Q: The target is eukaryotic 60S ribosomal protein L27, with this sequence: MKFLKTGKVVLLLGGRYAGKKAVIIKPHDDGTEGRAYGHALVCGLSKEPRKVTKRLGVKKLAKRSSLKAFVKVVNYQHLMPTRYSLTEVNLKSLVTPELLQNKDAKIAFRKEAKKLLEAKFKTGGNKWFFSKLRF

The starting nanobody, numbered sequentially like the target, is: QVQLVEYGGGSVQAGGYLRLSCVASGSGFRLDAGGWYRQAPGKERELVASIENGGGTFYADSVKGRFTISRDNAKNTVYLQMNSLKPEDTAVYYCAALLLRRGLPSYWGQGTQVTVSS

Predicted complex (target, then binder):
Amino acid sequence: MKFLKTGKVVLLLGGRYAGKKAVIIKPHDDGTEGRAYGHALVCGLSKEPRKVTKRLGVKKLAKRSSLKAFVKVVNYQHLMPTRYSLTEVNLKSLVTPELLQNKDAKIAFRKEAKKLLEAKFKTGGNKWFFSKLRF
Amino acid sequence: QVQLVEYGGGSVQAGGYLRLSCVASGSGFRLDAGGWYRQAPGKERELVASIENGGGTFYADSVKGRFTISRDNAKNTVYLQMNSLKPEDTAVYYCAALLLRRGLPSYWGQGTQVTVSS
Repeated sequence: MKFLKTGKVVLLLGGRYAGKKAVIIKPHDDGTEGRAYGHALVCGLSKEPRKVTKRLGVKKLAKRSSLKAFVKVVNYQHLMPTRYSLTEVNLKSLVTPELLQNKDAKIAFRKEAKKLLEAKFKTGGNKWFFSKLRF
Repeated sequence: QVQLVEYGGGSVQAGGYLRLSCVASGSGFRLDAGGWYRQAPGKERELVASIENGGGTFYADSVKGRFTISRDNAKNTVYLQMNSLKPEDTAVYYCAALLLRRGLPSYWGQGTQVTVSS
């Protein structure tokens, strides 16, 4: 419970997205039916956007702002919380009962999440969340 | 081969202090992020503190103000300074790290026992 709240930015420690940044949509500190352990629904960036500047034309801005999102249920033991939060993007409103049961629901979620996250990125806020790994 | 090794555990009386270190051995990587977790008997492993590549830190409420996480990138080492220790801090402390290299995985140490007696 405690520090894993909706909007907290985390690093994933395992799985296909290890090292990727995500934001908590729904924490479940006491588990749920079928998942007795602490876990959270997270939305993260599988592909980060490119650097942008104020002088970019409309087409270049749109292209460089493009990102890919993922949605996943992750055990708390595989999440590393950070000091950062992303509370200004209402990803929770995109969650439906079918999200984890239906491939089309996941596709729809990712499509809408991408739009919201790209819009946030273009404001220049939350730079750490959108940054790529350094190397 | 990369390994994380924790040092600095031991027994101390309440009100005392300990400094843990977590050393990433090997080559061909850079420390991206590190953290300390703990597991008391019969409890789930929980986060204690984390530090990301920009130096930003995060602390569990139970340790905030008493524990300080830091890092030394030249030594690929993460530290946990634990002050004002309480019996409730008794646990096995594990280091976790994201180490940037090909195949970018997370790593866990084997754990070090911290025991705080009243």

A: Every structure and effect described here comes from computational prediction rather than measurement.

Q: Can you tell me whether mutating the binder's Ser50 to Arg, Gly56 to Ala and Leu98 to Phe improves or worsens binding?

A: It greatly worsens predicted binding, leaving no reliable pose. In the starting design, Ser50 in CDR2 touches the target's Met80 and hydrogen-bonds to its Pro81 backbone, Gly56 grazes its Arg83, and Leu98 in CDR3 rests on its Leu11, Leu13 and Gly19. Larger side chains may crowd these sites.

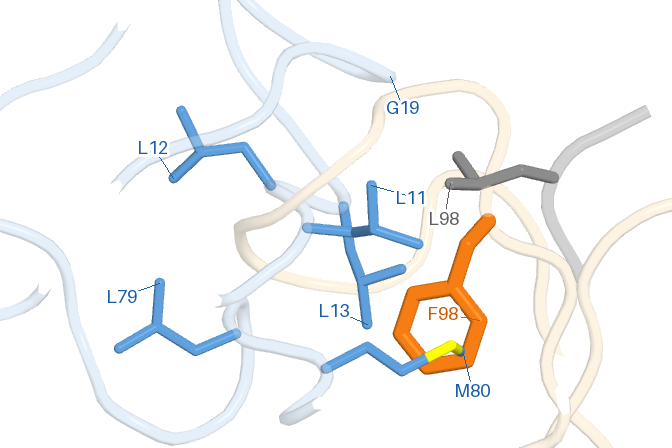
Leu98 to Phe, overlaid on the earlier pose near target Leu11, Leu13 and Met80, with the old side chain gray, the new one orange and target residues blue. Throughout, dashed lines are the polar contacts of just the one model drawn; only those that persist from model to model count as bonds in the text.

Q: Would a variant with Arg30 to Lys, Gly35 to Glu and Asn53 to Gly be preferred over the starting design?

A: No, the starting design is predicted to bind far better, and the variant's placement is uncertain. Arg30 in CDR1 lies against the target's Phe135, and Asn53 in CDR2 hydrogen-bonds to its Trp128. Glycine cannot make that side-chain bond, while Glu35 may push a charge against the target's nonpolar Met80.

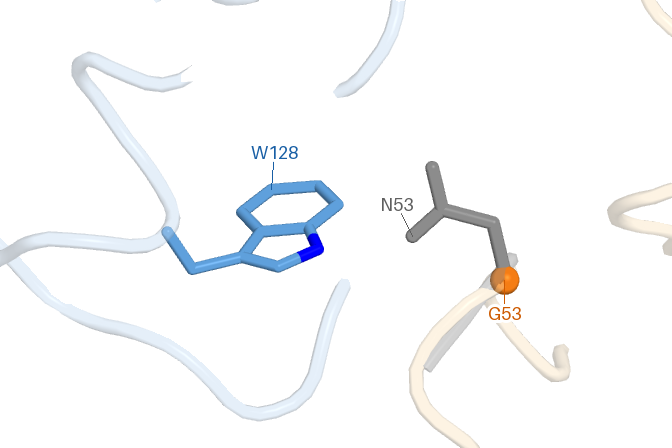
Asn53 to Gly, overlaid on the earlier pose beside target Trp128.

Q: Tell me if Arg30 to Phe with Glu52 to Ile compromises binding.

A: Yes, predicted binding is compromised. Phe30 loses the contact with the target's Phe135. Ile52 reaches the target's Leu11, Met80 and Thr82 but cannot reproduce glutamate's hydrogen bonds to Tyr84 and Trp128, and the binder's Asn53 loses its bond too. The new packing apparently fails to compensate.

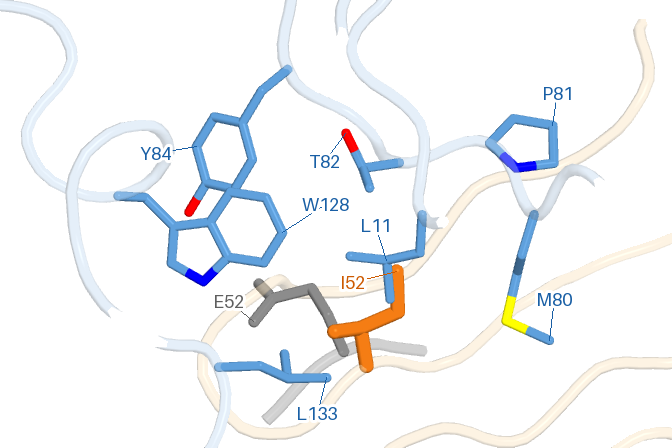
Glu52 to Ile among target Leu11, Met80, Thr82, Tyr84 and Trp128.

Q: With Phe58 to Val and Arg101 to Tyr, does the binder still hold onto the target as well as before?

A: Yes, and even better in the prediction, so this becomes the incumbent, the best design so far. Val58 in CDR2 keeps the target's Phe3, Pro81 and Thr82 but leaves Lys8 and Arg83. The binder's Glu52 trades its hydrogen bonds for a salt bridge to that arginine, perhaps because the ring is gone. Position 101 makes no lasting contact either way, so its contribution is unclear.

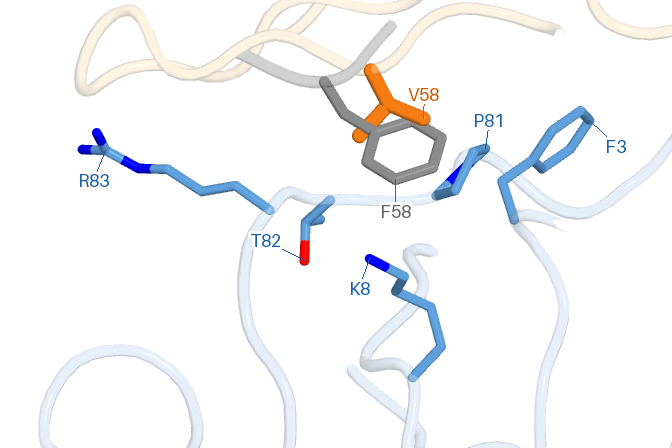
Phe58 to Val beside target Phe3, Lys8, Pro81, Thr82 and Arg83.

Q: Are Asp32 to Ser, Glu52 to Asp and Asn53 to Asp tolerated without loss of affinity?

A: Yes, predicted affinity even improves, and all three are carried forward. Ser32 in CDR1 keeps the target's Leu133, adds Phe135 and hydrogen-bonds to the Arg134 backbone. The shorter Asp52 leaves the target's Tyr84 and Trp128 but retains the Arg83 salt bridge. Asp53 keeps the Trp128 bond, touches Leu133 and Arg134, and also bonds to the Arg134 backbone. Together they seem to secure the target's positively charged C-terminal tail.

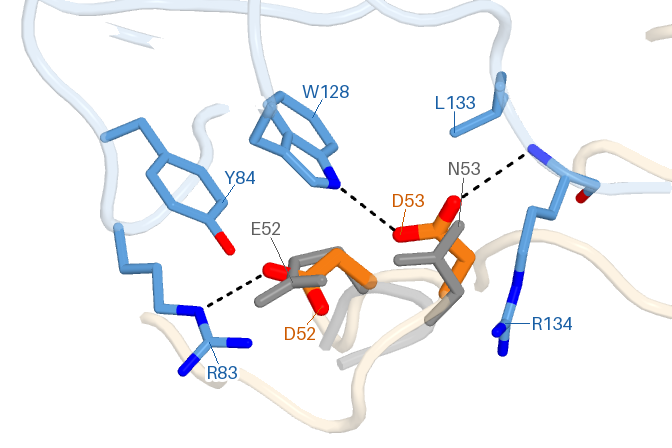
Glu52 to Asp and Asn53 to Asp near target Arg83, Trp128, Leu133 and Arg134.

Q: Can you tell me whether Leu100 to Tyr, Pro105 to Arg and Ser106 to Gly, all in CDR3, improve or worsen binding?

A: They improve predicted binding, giving a new incumbent. Tyr100 stays on the target's Phe135, while Arg105 gives up proline's packing on Phe135 and only grazes Ala18. Gly106 replaces serine's contacts with a main-chain hydrogen bond to the target's Leu13, and the binder's Leu104 settles on Gly19 and Leu133. The loop may fit better overall, though no single mutation can be credited.

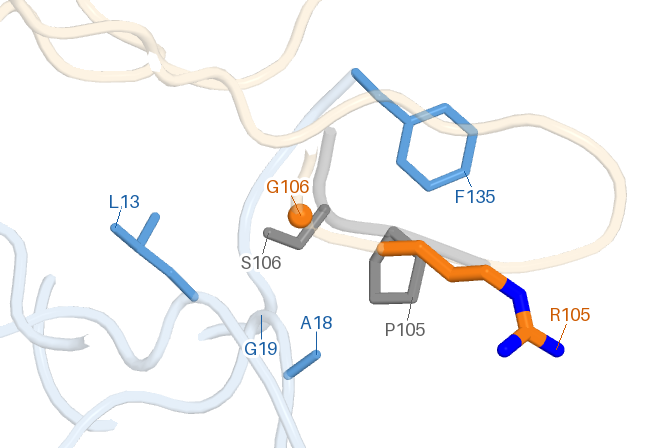
Ser106 to Gly and Pro105 to Arg near target Leu13, Ala18, Gly19 and Phe135.

Q: Would Asp53 to Gly, Gly56 to Ala and Gly106 to Asn be preferred over the incumbent?

A: No, the incumbent is predicted to bind much better. Its Asp53 also forms a salt bridge with the target's Arg134, and glycine loses this along with the position's other contacts. The bridge from the binder's Asp52 to Arg83 disappears as well. Ala56 touches the target's Arg83 and Asn106 bonds to its Leu13 backbone, but these seem poor substitutes.

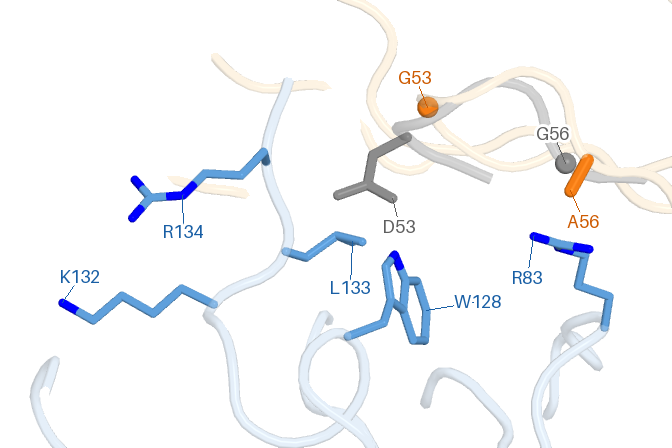
Asp53 to Gly and Gly56 to Ala near target Arg83, Trp128 and Arg134.

Q: Tell me if Gly34 to Asp, Gly35 to Ala and Leu98 to Phe compromise binding.

A: Yes, predicted binding is severely compromised, despite wider contact. Ala35 presses on the target's Met80, and Phe98 extends to its Leu12, Met80 and Leu133. However, the binder's Gly106 loses its backbone bond, and Asp34 brings a charge near Met80 with no evident partner. Crowding or that unpaired charge could be responsible.

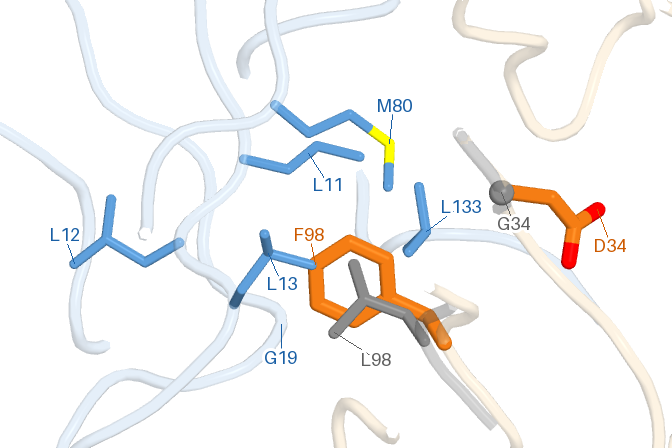
Leu98 to Phe and Gly34 to Asp near target Leu11, Leu13, Met80 and Leu133.

Q: With Ser32 to His and Asp53 to Asn, does the variant hold on as well as the incumbent?

A: No, it is predicted to hold on far less well. His32 still lies against the target's Leu133 and Phe135 but loses the Arg134 backbone bond. Asn53, similar in size to aspartate but neutral, merely brushes the target's Trp128 and Arg134. This suggests that the tail needs polar partners as well as packing.

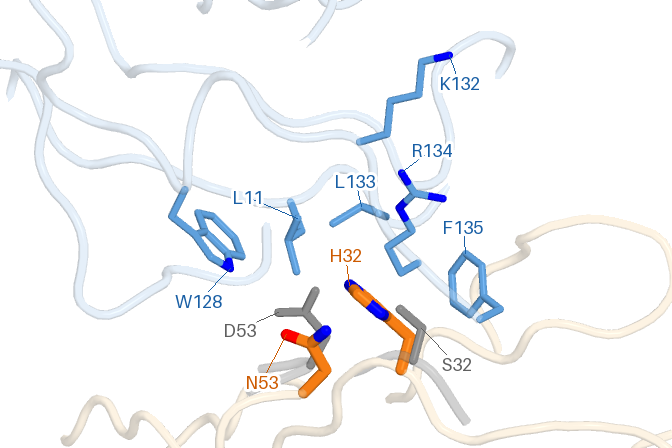
Ser32 to His and Asp53 to Asn near target Trp128, Leu133, Arg134 and Phe135.

Q: Are Gly35 to Tyr, Ser50 to Asp and Leu98 to Ile tolerated without loss of affinity?

A: No, predicted affinity falls sharply and no dependable pose emerges. Gly35 and Ser50 both face the target's Met80, which may leave little room for a ring or a charge. Isoleucine also branches closer to the backbone than leucine, possibly fitting less well against the target's Leu11 and Leu13.

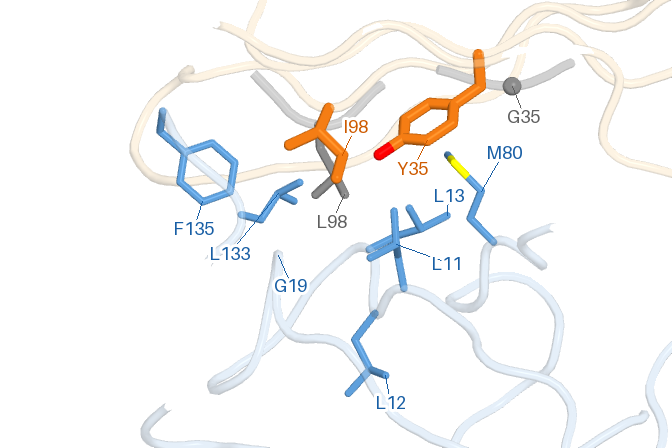
Leu98 to Ile and Gly35 to Tyr near target Leu11, Leu13 and Met80.

Q: Can you tell me whether Leu31 to Phe with Tyr100 to Phe improves or worsens binding?

A: Neither; the prediction looks neutral, and the incumbent stays. Position 31 only skims the target's Phe135 with either side chain. Phe100 rests on Phe135 as tyrosine does, suggesting that the hydroxyl adds little.

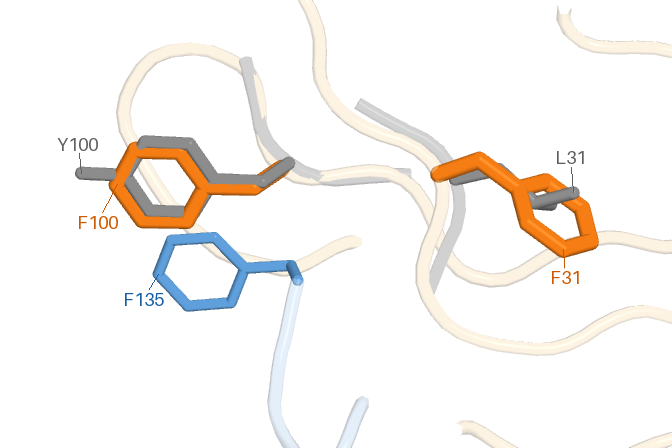
Tyr100 to Phe and Leu31 to Phe beside target Phe135.

Q: Would Asp52 to Asn, Asp53 to Asn and Val58 to Phe be preferred over the incumbent?

A: No, the incumbent is predicted to bind far better, and the variant has no trustworthy pose. Neutral amides cannot form salt bridges with the target's Arg83 and Arg134. The restored ring at 58 might also crowd that Arg83, although the starting design accommodates it.

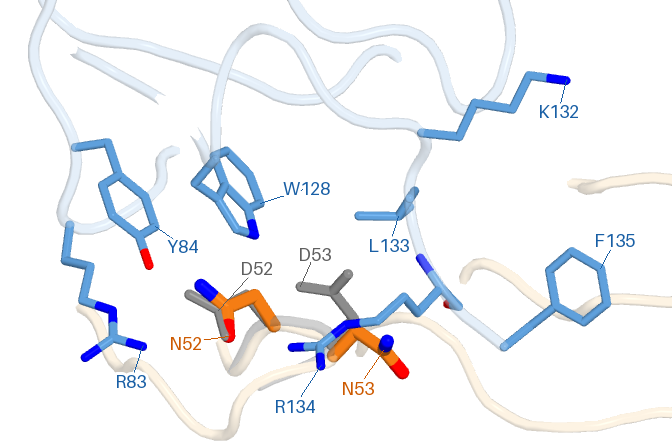
Asp53 to Asn and Asp52 to Asn, overlaid on the earlier pose near target Arg83, Trp128 and Arg134.

Q: Tell me if Asp52 to Ala with Leu98 to Val compromises binding.

A: Yes, predicted binding suffers heavily. Ala52 loses the salt bridge to the target's Arg83, and the neighboring Asp53 loses its hydrogen bonds to the target's Trp128 and Arg134 backbone. Val98 seems too short for its patch, leaving the target's Leu11 and only grazing Leu13, Gly19 and Leu133.

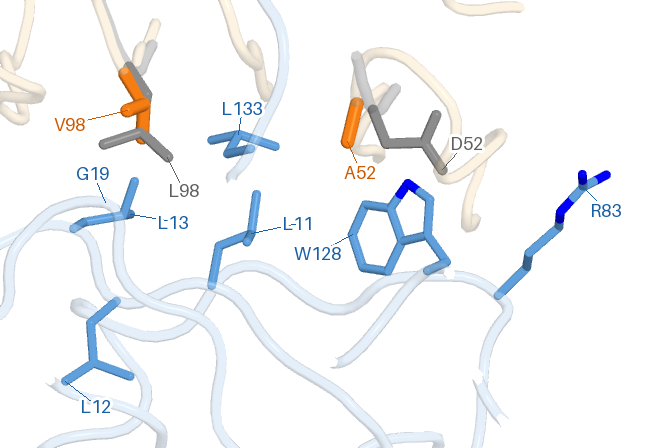
Leu98 to Val and Asp52 to Ala near target Leu11, Leu13, Gly19 and Arg83.

Q: With Asp53 to Trp, Ala96 to Val and Leu104 to Gln, does the variant hold on as well as before?

A: No, its predicted hold is much weaker. Trp53 leans on the target's Leu11, Lys21, Trp128 and Leu133 but makes none of aspartate's polar bonds, and the binder's Ser32 also releases the Arg134 backbone. Val96 gains packing on the target's Leu13 and Gln104 keeps leucine's partners, making position 53 the likeliest cause.

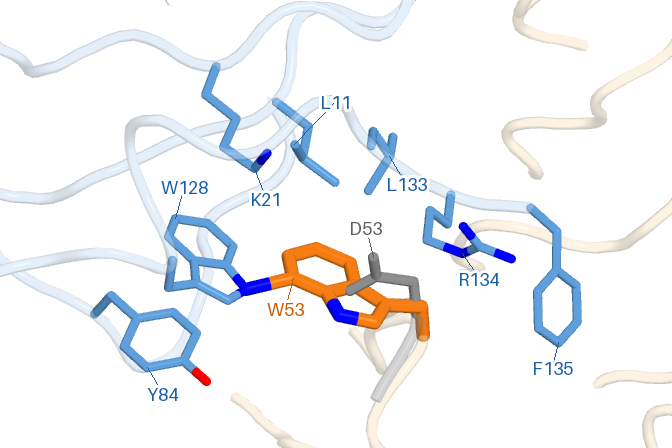
Asp53 to Trp among target Leu11, Lys21, Trp128, Leu133 and Arg134.

Q: Are Ser32 to Asn, Tyr100 to Leu and Gly106 to Ala tolerated without loss of affinity?

A: No, some predicted affinity is lost. Asn32 preserves serine's contacts and Leu100 still meets the target's Phe135. Ala106, however, touches the target's Leu13 without the main-chain bond, and the binder's Asp53 lets go of Leu133 and the Arg134 backbone. Those missing bonds plausibly explain the decline.

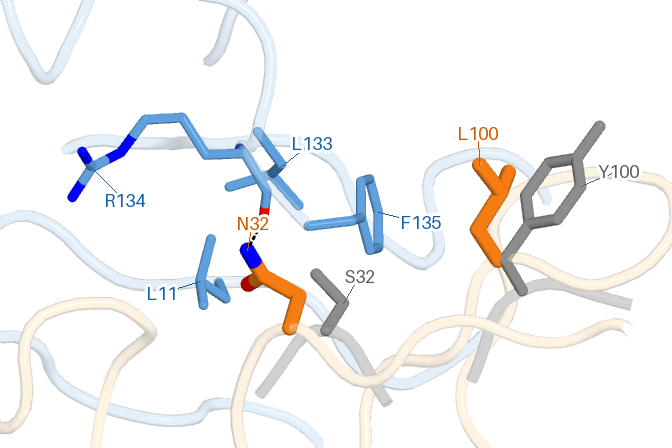
Ser32 to Asn and Tyr100 to Leu near target Leu133, Arg134 and Phe135.

Q: Which design comes out best, and what does this target want from a binder?

A: The best carries Ser32, Asp52, Asp53, Val58, Tyr100, Tyr101, Arg105 and Gly106. It is predicted to bind far better than the starting design, with a confidently modelled interface. Its sequence is: QVQLVEYGGGSVQAGGYLRLSCVASGSGFRLSAGGWYRQAPGKERELVASIDDGGGTVYADSVKGRFTISRDNAKNTVYLQMNSLKPEDTAVYYCAALLYYRGLRGYWGQGTQVTVSS

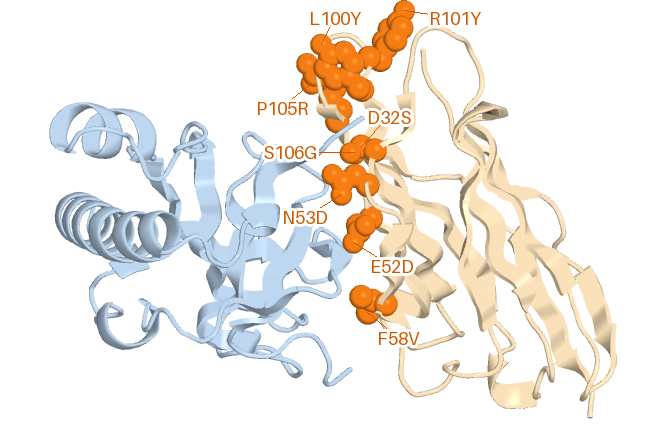
The final complex, with the target pale blue, the binder pale orange and side chains that differ from the start as orange spheres.

A: Because mutations always come in groups, individual preferences are inferences. The predictions favor short acidic side chains at binder positions 52 and 53, paired with the target's Arg83 and Arg134, and a small polar residue at 32 that bonds to the Arg134 backbone. They favor Val58 against the target's Phe3 and Pro81, Leu98 against its Leu11 and Leu13, an aromatic ring at 100 on its Phe135, and Gly106 bonded to its Leu13 backbone. The binder's unchanged framework residues Tyr37, Arg45 and Leu47 add support at the target's Leu79, Gln77 and Phe3, respectively.

The predictions argue against neutralizing either aspartate, reshaping Leu98, or adding bulk or charge at binder positions 34, 35 and 50, which face the target's Met80. Extra packing generally fares poorly when it comes at the cost of hydrogen bonds and salt bridges.